Side-chain swaps in a nanobody against ribosomal protein S3AE

The nanobody in these notes covers a surface of ribosomal protein S3AE from Oxalobacteraceae that has three parts: a helical face with exposed hydrophobic side chains, a strand whose backbone is available for hydrogen bonding, and a loop near the C-terminal end of the sequence shown, which may be just one domain of the protein. None of these binders has been made or tested, so every structure and every effect on binding is a prediction.

Target sequence: MRIVDFEVRKECPPQLCDCERERLLDDAQADLSILRLNLTEEKRLLAHIEGIATYAQLQKLQLLLKSNLGVQLQIAPGGGEVRTVRGFQIRLLEQPGLCRKTRAAIPAAVRRCLAAHPEIAFAILNENDLLGGV

Starting nanobody: EVQLVESGGGLVQPGGSLTLSCAASGFSIINYGAAWYRQAPGKKRELVAGIDKDGNTFYMDSVKGRFTISRDNAKNSVYLQMNSLRAEDTAVYYCAALIDRYEVLSFVWGQGTLVTVSS

Predicted complex (target, then binder):
Amino acid sequence: MRIVDFEVRKECPPQLCDCERERLLDDAQADLSILRLNLTEEKRLLAHIEGIATYAQLQKLQLLLKSNLGVQLQIAPGGGEVRTVRGFQIRLLEQPGLCRKTRAAIPAAVRRCLAAHPEIAFAILNENDLLGGV
Amino acid sequence: EVQLVESGGGLVQPGGSLTLSCAASGFSIINYGAAWYRQAPGKKRELVAGIDKDGNTFYMDSVKGRFTISRDNAKNSVYLQMNSLRAEDTAVYYCAALIDRYEVLSFVWGQGTLVTVSS
Repeated sequence: MRIVDFEVRKECPPQLCDCERERLLDDAQADLSILRLNLTEEKRLLAHIEGIATYAQLQKLQLLLKSNLGVQLQIAPGGGEVRTVRGFQIRLLEQPGLCRKTRAAIPAAVRRCLAAHPEIAFAILNENDLLGGV
Repeated sequence: EVQLVESGGGLVQPGGSLTLSCAASGFSIINYGAAWYRQAPGKKRELVAGIDKDGNTFYMDSVKGRFTISRDNAKNSVYLQMNSLRAEDTAVYYCAALIDRYEVLSFVWGQGTLVTVSS
């Protein structure tokens, strides 16, 4: 019998849910860390993301998402020509237990953070060599 | 269509000064963050200086005290004043702006202007 020290997430998004929550609970070997992220904890996480003010804080968020929830936040250059408008790709890697709503909400919060703090966006671009890839 | 056009590049002696201009069209630069990047031959592009919509500025360490980024909202332009130029400042300089419209976060880039610092 598996014993965890946290309240397991009970709810799924009201629309189409493909998170495989029950498959994780049935797998004795599965990492259940993602199931810490219930509606309350998701709201707290989104508020934290929107309060990020530095590039170092964003990098720490990426590490904490991975270590605490097993969630990978990827920020990568978008496709297209260098001399035209080109956007970041900001996404969470799919994994069992990651709800469709959460996969949309976290990247949206990151985008709002970057819009409020463009120096972070320019630092990301610098480290990812977006102009060099075109 | 949104566009950035750089100008003001050229040949300058070490210790000299040069002002780069970046004219925006199709959007108001005052509403967005802007930055200057540079790319020297054989090197990765690097961030030089930036200015946010509130007028706060930031610089890479090697240009602090020599370069000044500024904005003229009436002319819809961003500038980079470069003083005490060194050979290692030789690069193509690019202007960039960060646009957030309808939840699409994208960059606008210019074509670049060449700065050569040489005896």

Residues are numbered sequentially along each chain, without an antibody numbering scheme. Each step makes one or two swaps in the best design so far and is compared with that design.

We begin with S106->K in CDR3, where the serine only brushes V85, R86 and G87 of the target strand. The variant is about as good a predicted binder as the start, so serine stays. The lysine rests against target V85, while binder W109 loses its contact with target L131, and the two changes may offset each other.

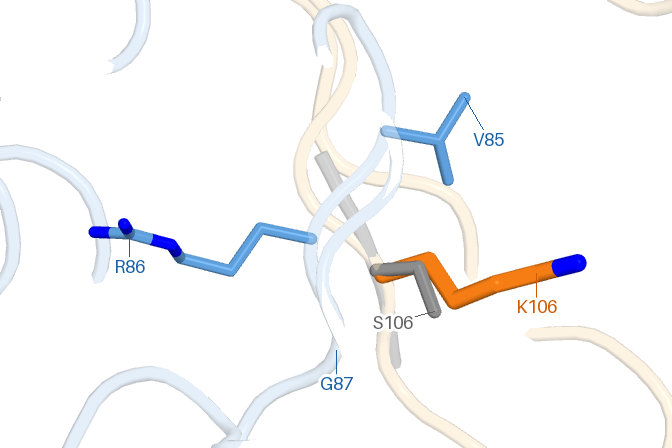
S106->K beside target V85, R86 and G87, with the old side chain in gray, the new one in orange and target residues in blue. The close-ups each come from a single predicted structure, whose polar contacts are dashed; a bond that most other predictions lack is treated as absent in the text.

The next step pairs A96->V with L98->N, both in CDR3. A96 grazes target F122, and L98 lies against P118, A121 and F122 on the helical face. The result is a far poorer predicted binder, with no reliable placement on the target. A polar amide probably suits this hydrophobic patch badly, but the larger valine could also crowd it, and we cannot separate the two.

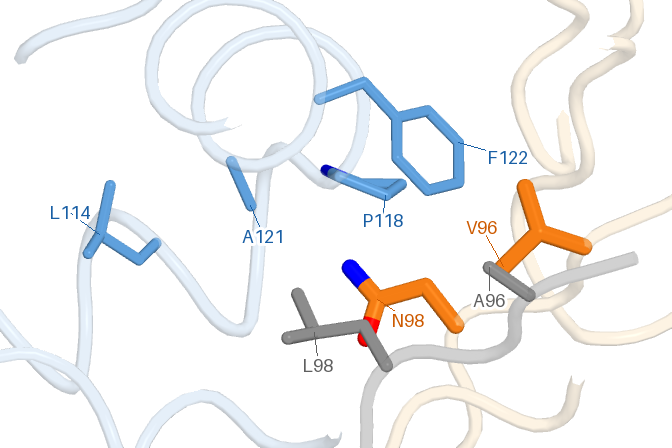
L98->N and A96->V with target L114, P118, A121 and F122.

In CDR1, G33->V adds a side chain where glycine makes only slight contact with target P118 and F122. This gives a much poorer predicted binder, and no dependable complex emerges. There may be no room for a branched side chain, or the loop may need a backbone shape that glycine adopts most easily.

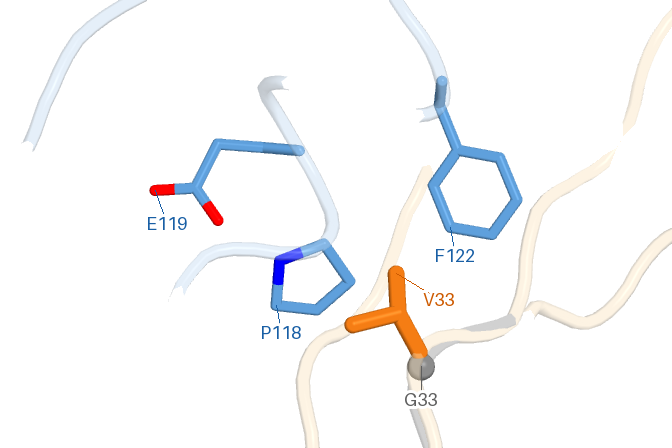
G33->V laid onto the earlier design's pose, near target P118, E119 and F122.

Now consider F107->D in CDR3. The backbone of F107 hydrogen bonds to that of target R86, and its ring sits among target F88, A121, F122 and L125. The aspartate variant is a far poorer predicted binder. Its placement is too uncertain to read contacts from, but the likely cost is losing the ring's packing and putting a charge among nonpolar groups.

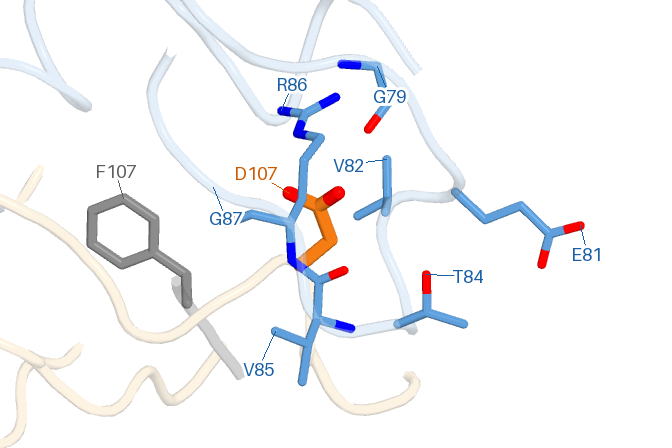
F107->D superimposed on the earlier design's pose, with target residues including T84, V85, R86 and G87.

F58->I changes a CDR2 residue whose ring leans on target E119 and F122. It makes a much poorer predicted binder, without a well-defined position on the target. Isoleucine is still hydrophobic, so the reach and flat shape of the ring seem to matter here.

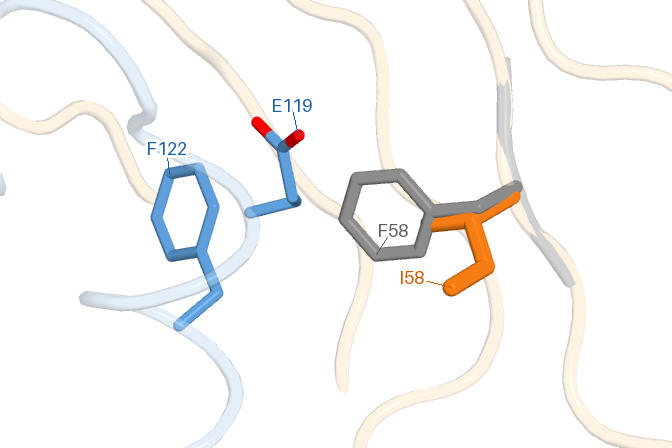
F58->I overlaid on the earlier design's pose, next to target E119 and F122.

With G33->F we return to the glycine at the edge of target P118 and F122. This is a far poorer predicted binder, and its docking is unreliable. An aromatic ring could in principle stack on either target residue, but the result suggests that this position cannot accommodate one.

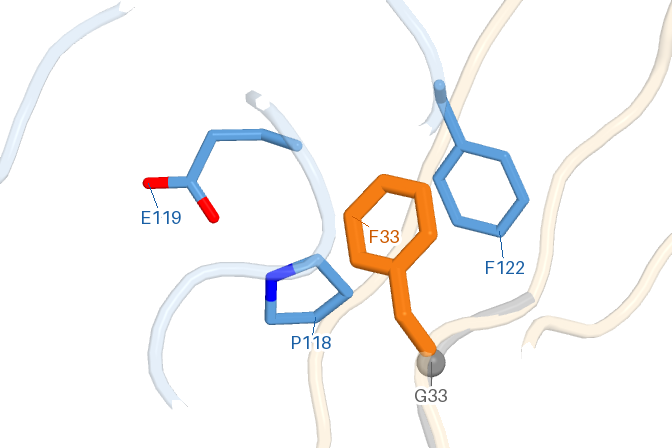
G33->F placed on the earlier design's pose, facing target P118, E119 and F122.

The swap F107->M replaces the ring that contacts target F88, A121, F122 and L125. The variant is neither a better nor a poorer predicted binder, and phenylalanine is retained. Methionine keeps the backbone bond to target R86 and still meets F122 and L125. Binder L98 picks up target F88, while binder W109 loses target L125. Set beside the aspartate result, this suggests that position 107 needs hydrophobic bulk, though not necessarily a ring.

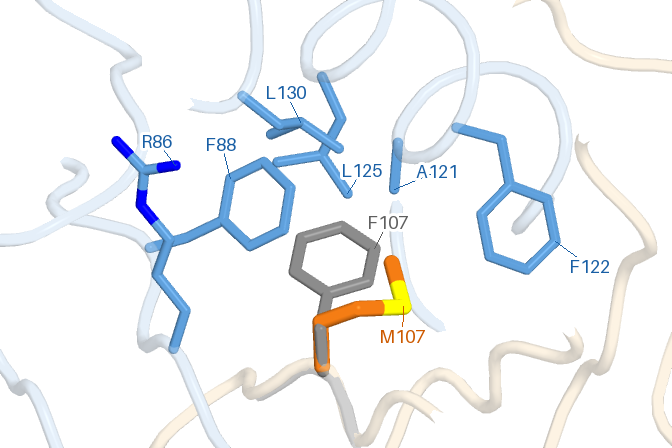
F107->M among target R86, F88, A121, F122, L125 and L130.

G33->R puts a long, flexible, positive side chain on the glycine that skims target P118 and F122. The outcome is a much poorer predicted binder, with no trustworthy bound arrangement. Branched, aromatic and charged replacements have now fared alike, which points to a limit of space or backbone shape.

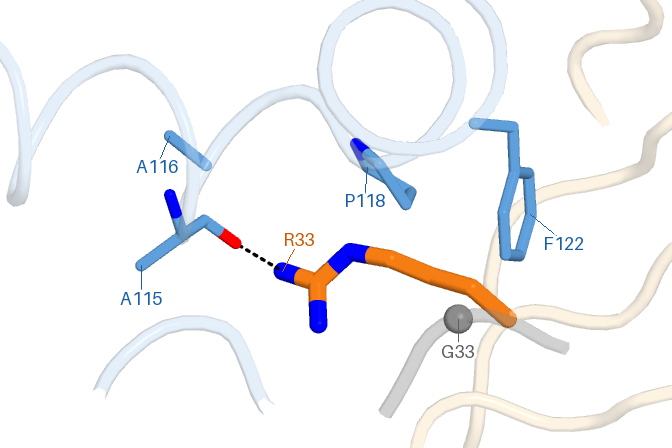
G33->R with target A115, A116, P118 and F122.

Next come A34->I in CDR1 and D52->F in CDR2. A34 hardly reaches target F122, while D52 rests on target P118, close to the like charge of E119. Together the swaps yield a far poorer predicted binder that cannot be placed with confidence, so the start is still the best design so far. Any relief of charge repulsion is apparently outweighed, perhaps by excess bulk at one or both positions.

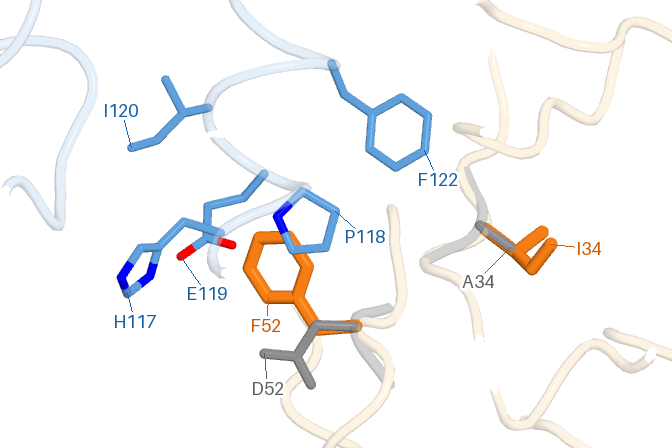
D52->F and A34->I laid onto the earlier design's pose, near target H117, P118, E119, I120 and F122.

The following step combines F58->W with V108->Y. F58 contacts E119 and F122 on the target helix, and V108, in CDR3, contacts V85 on the target strand. This is a better predicted binder, and both swaps are carried forward. The tryptophan keeps the old contacts and extends to target P118, the tyrosine stays on V85, and binder W109 loses target L125. Larger aromatic faces plausibly cover more of the target, though neither swap can be credited alone.

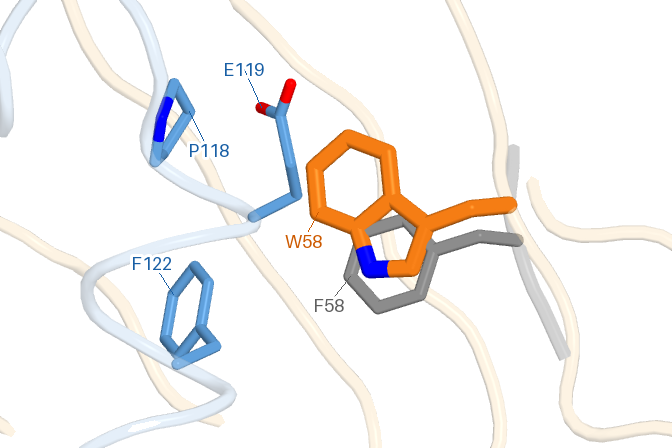
F58->W against target P118, E119 and F122.

K53->S alters a CDR2 lysine that has no lasting contact with the target. The variant is a comparable predicted binder and is not adopted. Serine makes no lasting contact either, which probably explains why the change matters so little.

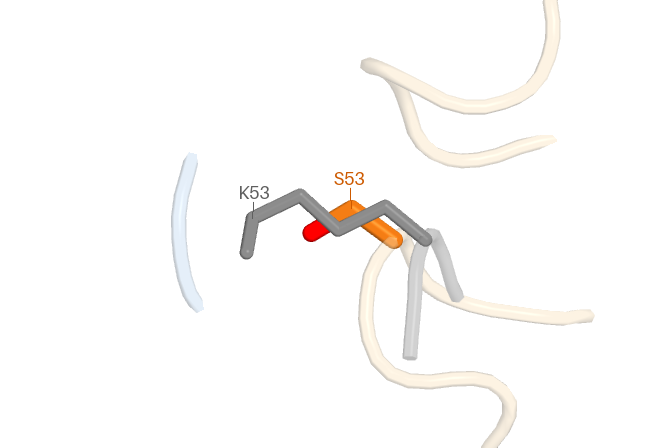
K53->S, with no target residue near enough to be drawn.

Two CDR3 swaps follow, L98->G and Y108->H. The leucine sits on target P118, A121 and F122, and the tyrosine on target V85. We get a much poorer predicted binder, lacking a credible pose. Removing the leucine side chain would leave a gap over the helix and loosen the loop. That fits the earlier pair containing L98->N, although both times a second swap could share the blame.

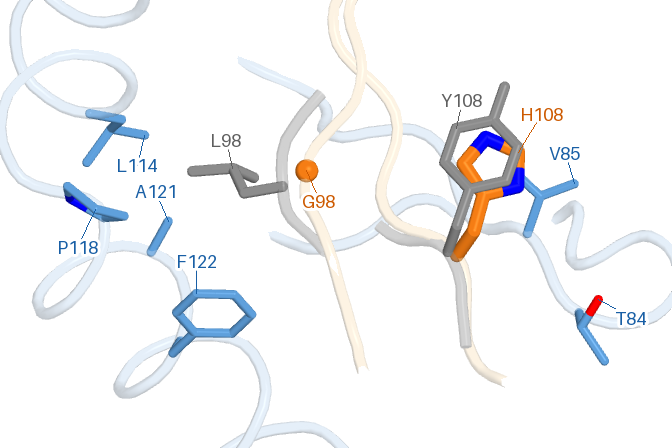
L98->G and Y108->H overlaid on the earlier design's pose, with target T84, V85, L114, P118, A121 and F122.

W58->N is tried together with L105->F. W58 covers target P118, E119 and F122. L105, in CDR3, forms a backbone hydrogen bond with target F88 and lies against F88, R111 and L114. The pair produces a far poorer predicted binder, whose contacts cannot be assigned. Asparagine probably cannot replace the broad ring at 58, and a rigid phenylalanine may fit badly at 105.

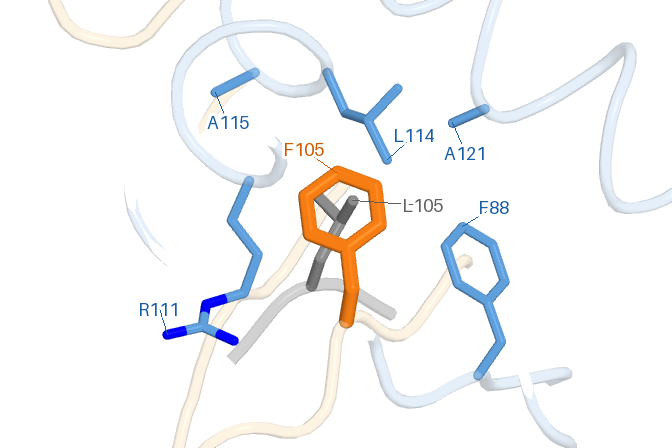
L105->F with target F88, R111, L114, A115 and A121.

At the same positions, W58->L and L105->M replace the ring on the target helix and the leucine between target strand and helix. This too is a much poorer predicted binder, with no reliable complex, although both new residues are hydrophobic. The effect of methionine is unresolved, but every non-aromatic residue tried at 58 has come with a large loss, which supports a need for a ring there.

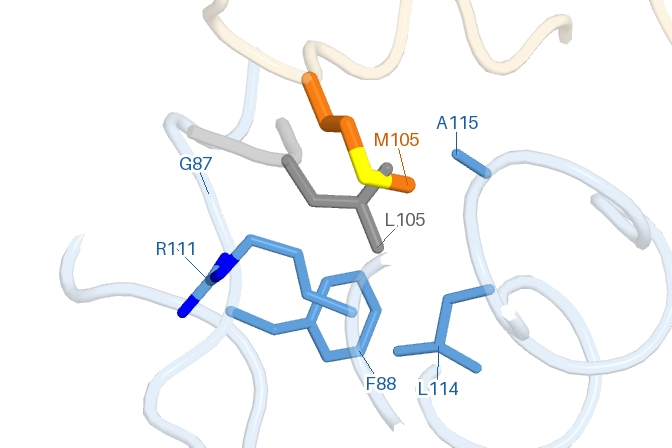
L105->M beside target G87, F88, R111, L114 and A115.

A35->M lengthens a CDR1 side chain that touches target F122. The variant is a better predicted binder and becomes the best design so far. Methionine lies on target P118, and binder framework residue R45 now packs against target N126 and hydrogen bonds to it, including through the backbone. Meanwhile binder D52 and W58 lose P118, and binder Y37 loses its hydrogen bond to the backbone of F122. The longer side chain seems to reseat the interface, so part of the gain may arise away from the swap itself.

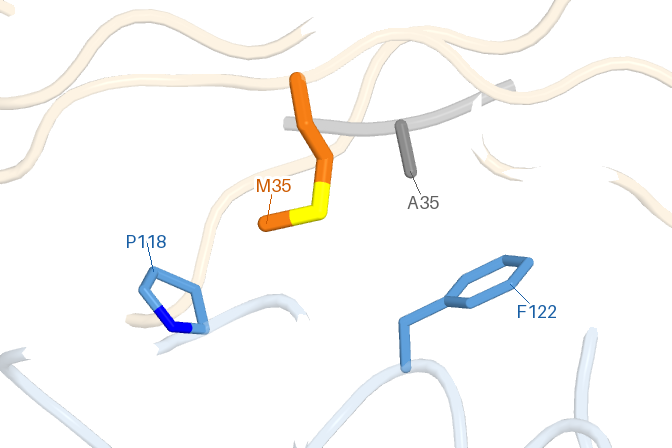
A35->M next to target P118 and F122.

Now M35->A is combined with E103->D. M35 rests on target P118, and E103, in CDR3, only just reaches target R111. The result is a poorer predicted binder, so neither swap is kept. D103 forms a salt bridge with R111, and A35 returns to target F122. Binder Y37 regains its hydrogen bond and contacts target L125 and N126, but binder R45 lets go of N126. Given the previous step, losing methionine is the likely cause, and the salt bridge does not make up for it.

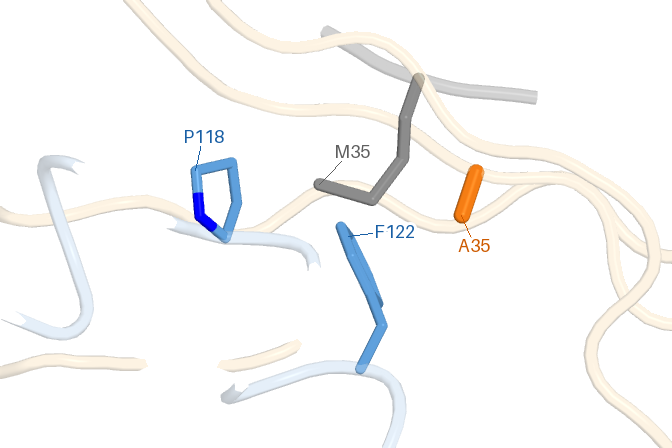
M35->A near target P118 and F122.

Back in CDR3, we take S106->T with F107->E. S106 lightly touches target V85, R86 and G87, while F107 bonds to the backbone of target R86 and in this design contacts F122, L125 and L131. The variant is a far poorer predicted binder. The nanobody shifts, leaving T106 without steady contact and E107 just grazing target V85, R86 and F122. Binder M35 and W58 gain contacts with target F122 and E119 respectively, but binder Y37 comes off F122, and R45 loses its packing and backbone bond with target N126. As with aspartate, a charge at 107 is the probable problem, though threonine may contribute.

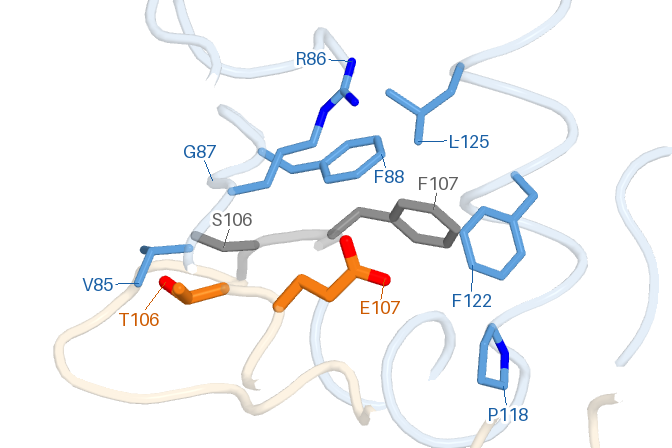
F107->E and S106->T with target V85, R86, G87, F88, P118, F122 and L125.

The best design overall carries A35->M, F58->W and V108->Y. It is a far better predicted binder than the start, and its modelled interface is moderately confident.

Final nanobody: EVQLVESGGGLVQPGGSLTLSCAASGFSIINYGAMWYRQAPGKKRELVAGIDKDGNTWYMDSVKGRFTISRDNAKNSVYLQMNSLRAEDTAVYYCAALIDRYEVLSFYWGQGTLVTVSS

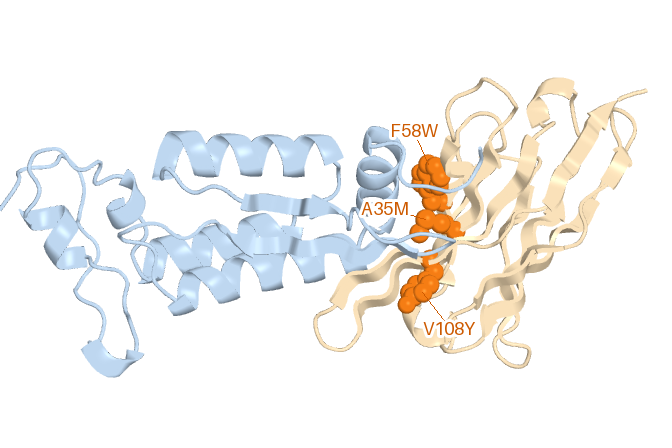
The whole final complex, with the target in pale blue, the binder in pale orange and the side chains that differ from the start as orange spheres.

What does this target want from a binder? On the helical face, around target L114, P118, A121, F122 and L125, the predictions favor hydrophobic cover. That means methionine over alanine at binder position 35, phenylalanine or methionine at 107, and probably leucine at 98, supported by binder Y37, L47 and L105. They also favor an aromatic ring at 58, although W58 has no steady target contact in the final model, so contacts do not fully explain that preference.

Along the strand, the favored design pairs backbone with backbone: binder L105 with target F88, F107 with R86, and W109 with T84, while binder Y108 lies on target V85. Framework residues hold the C-terminal region, with binder R45 hydrogen bonding to target N126 and forming a salt bridge with D129, and binder Y37 and W109 resting on target L131. These framework roles are read from the model alone, since no swap probes them.

The predictions disfavor a bulky replacement for binder G33, an acidic residue at 107 and a non-aromatic residue at 58. On the weaker evidence of paired swaps, they also disfavor a small or polar residue at 98 and added bulk at 34 and 52 together. The single swaps at 53 and 106, which lie off the interface or at its edge, make little predicted difference.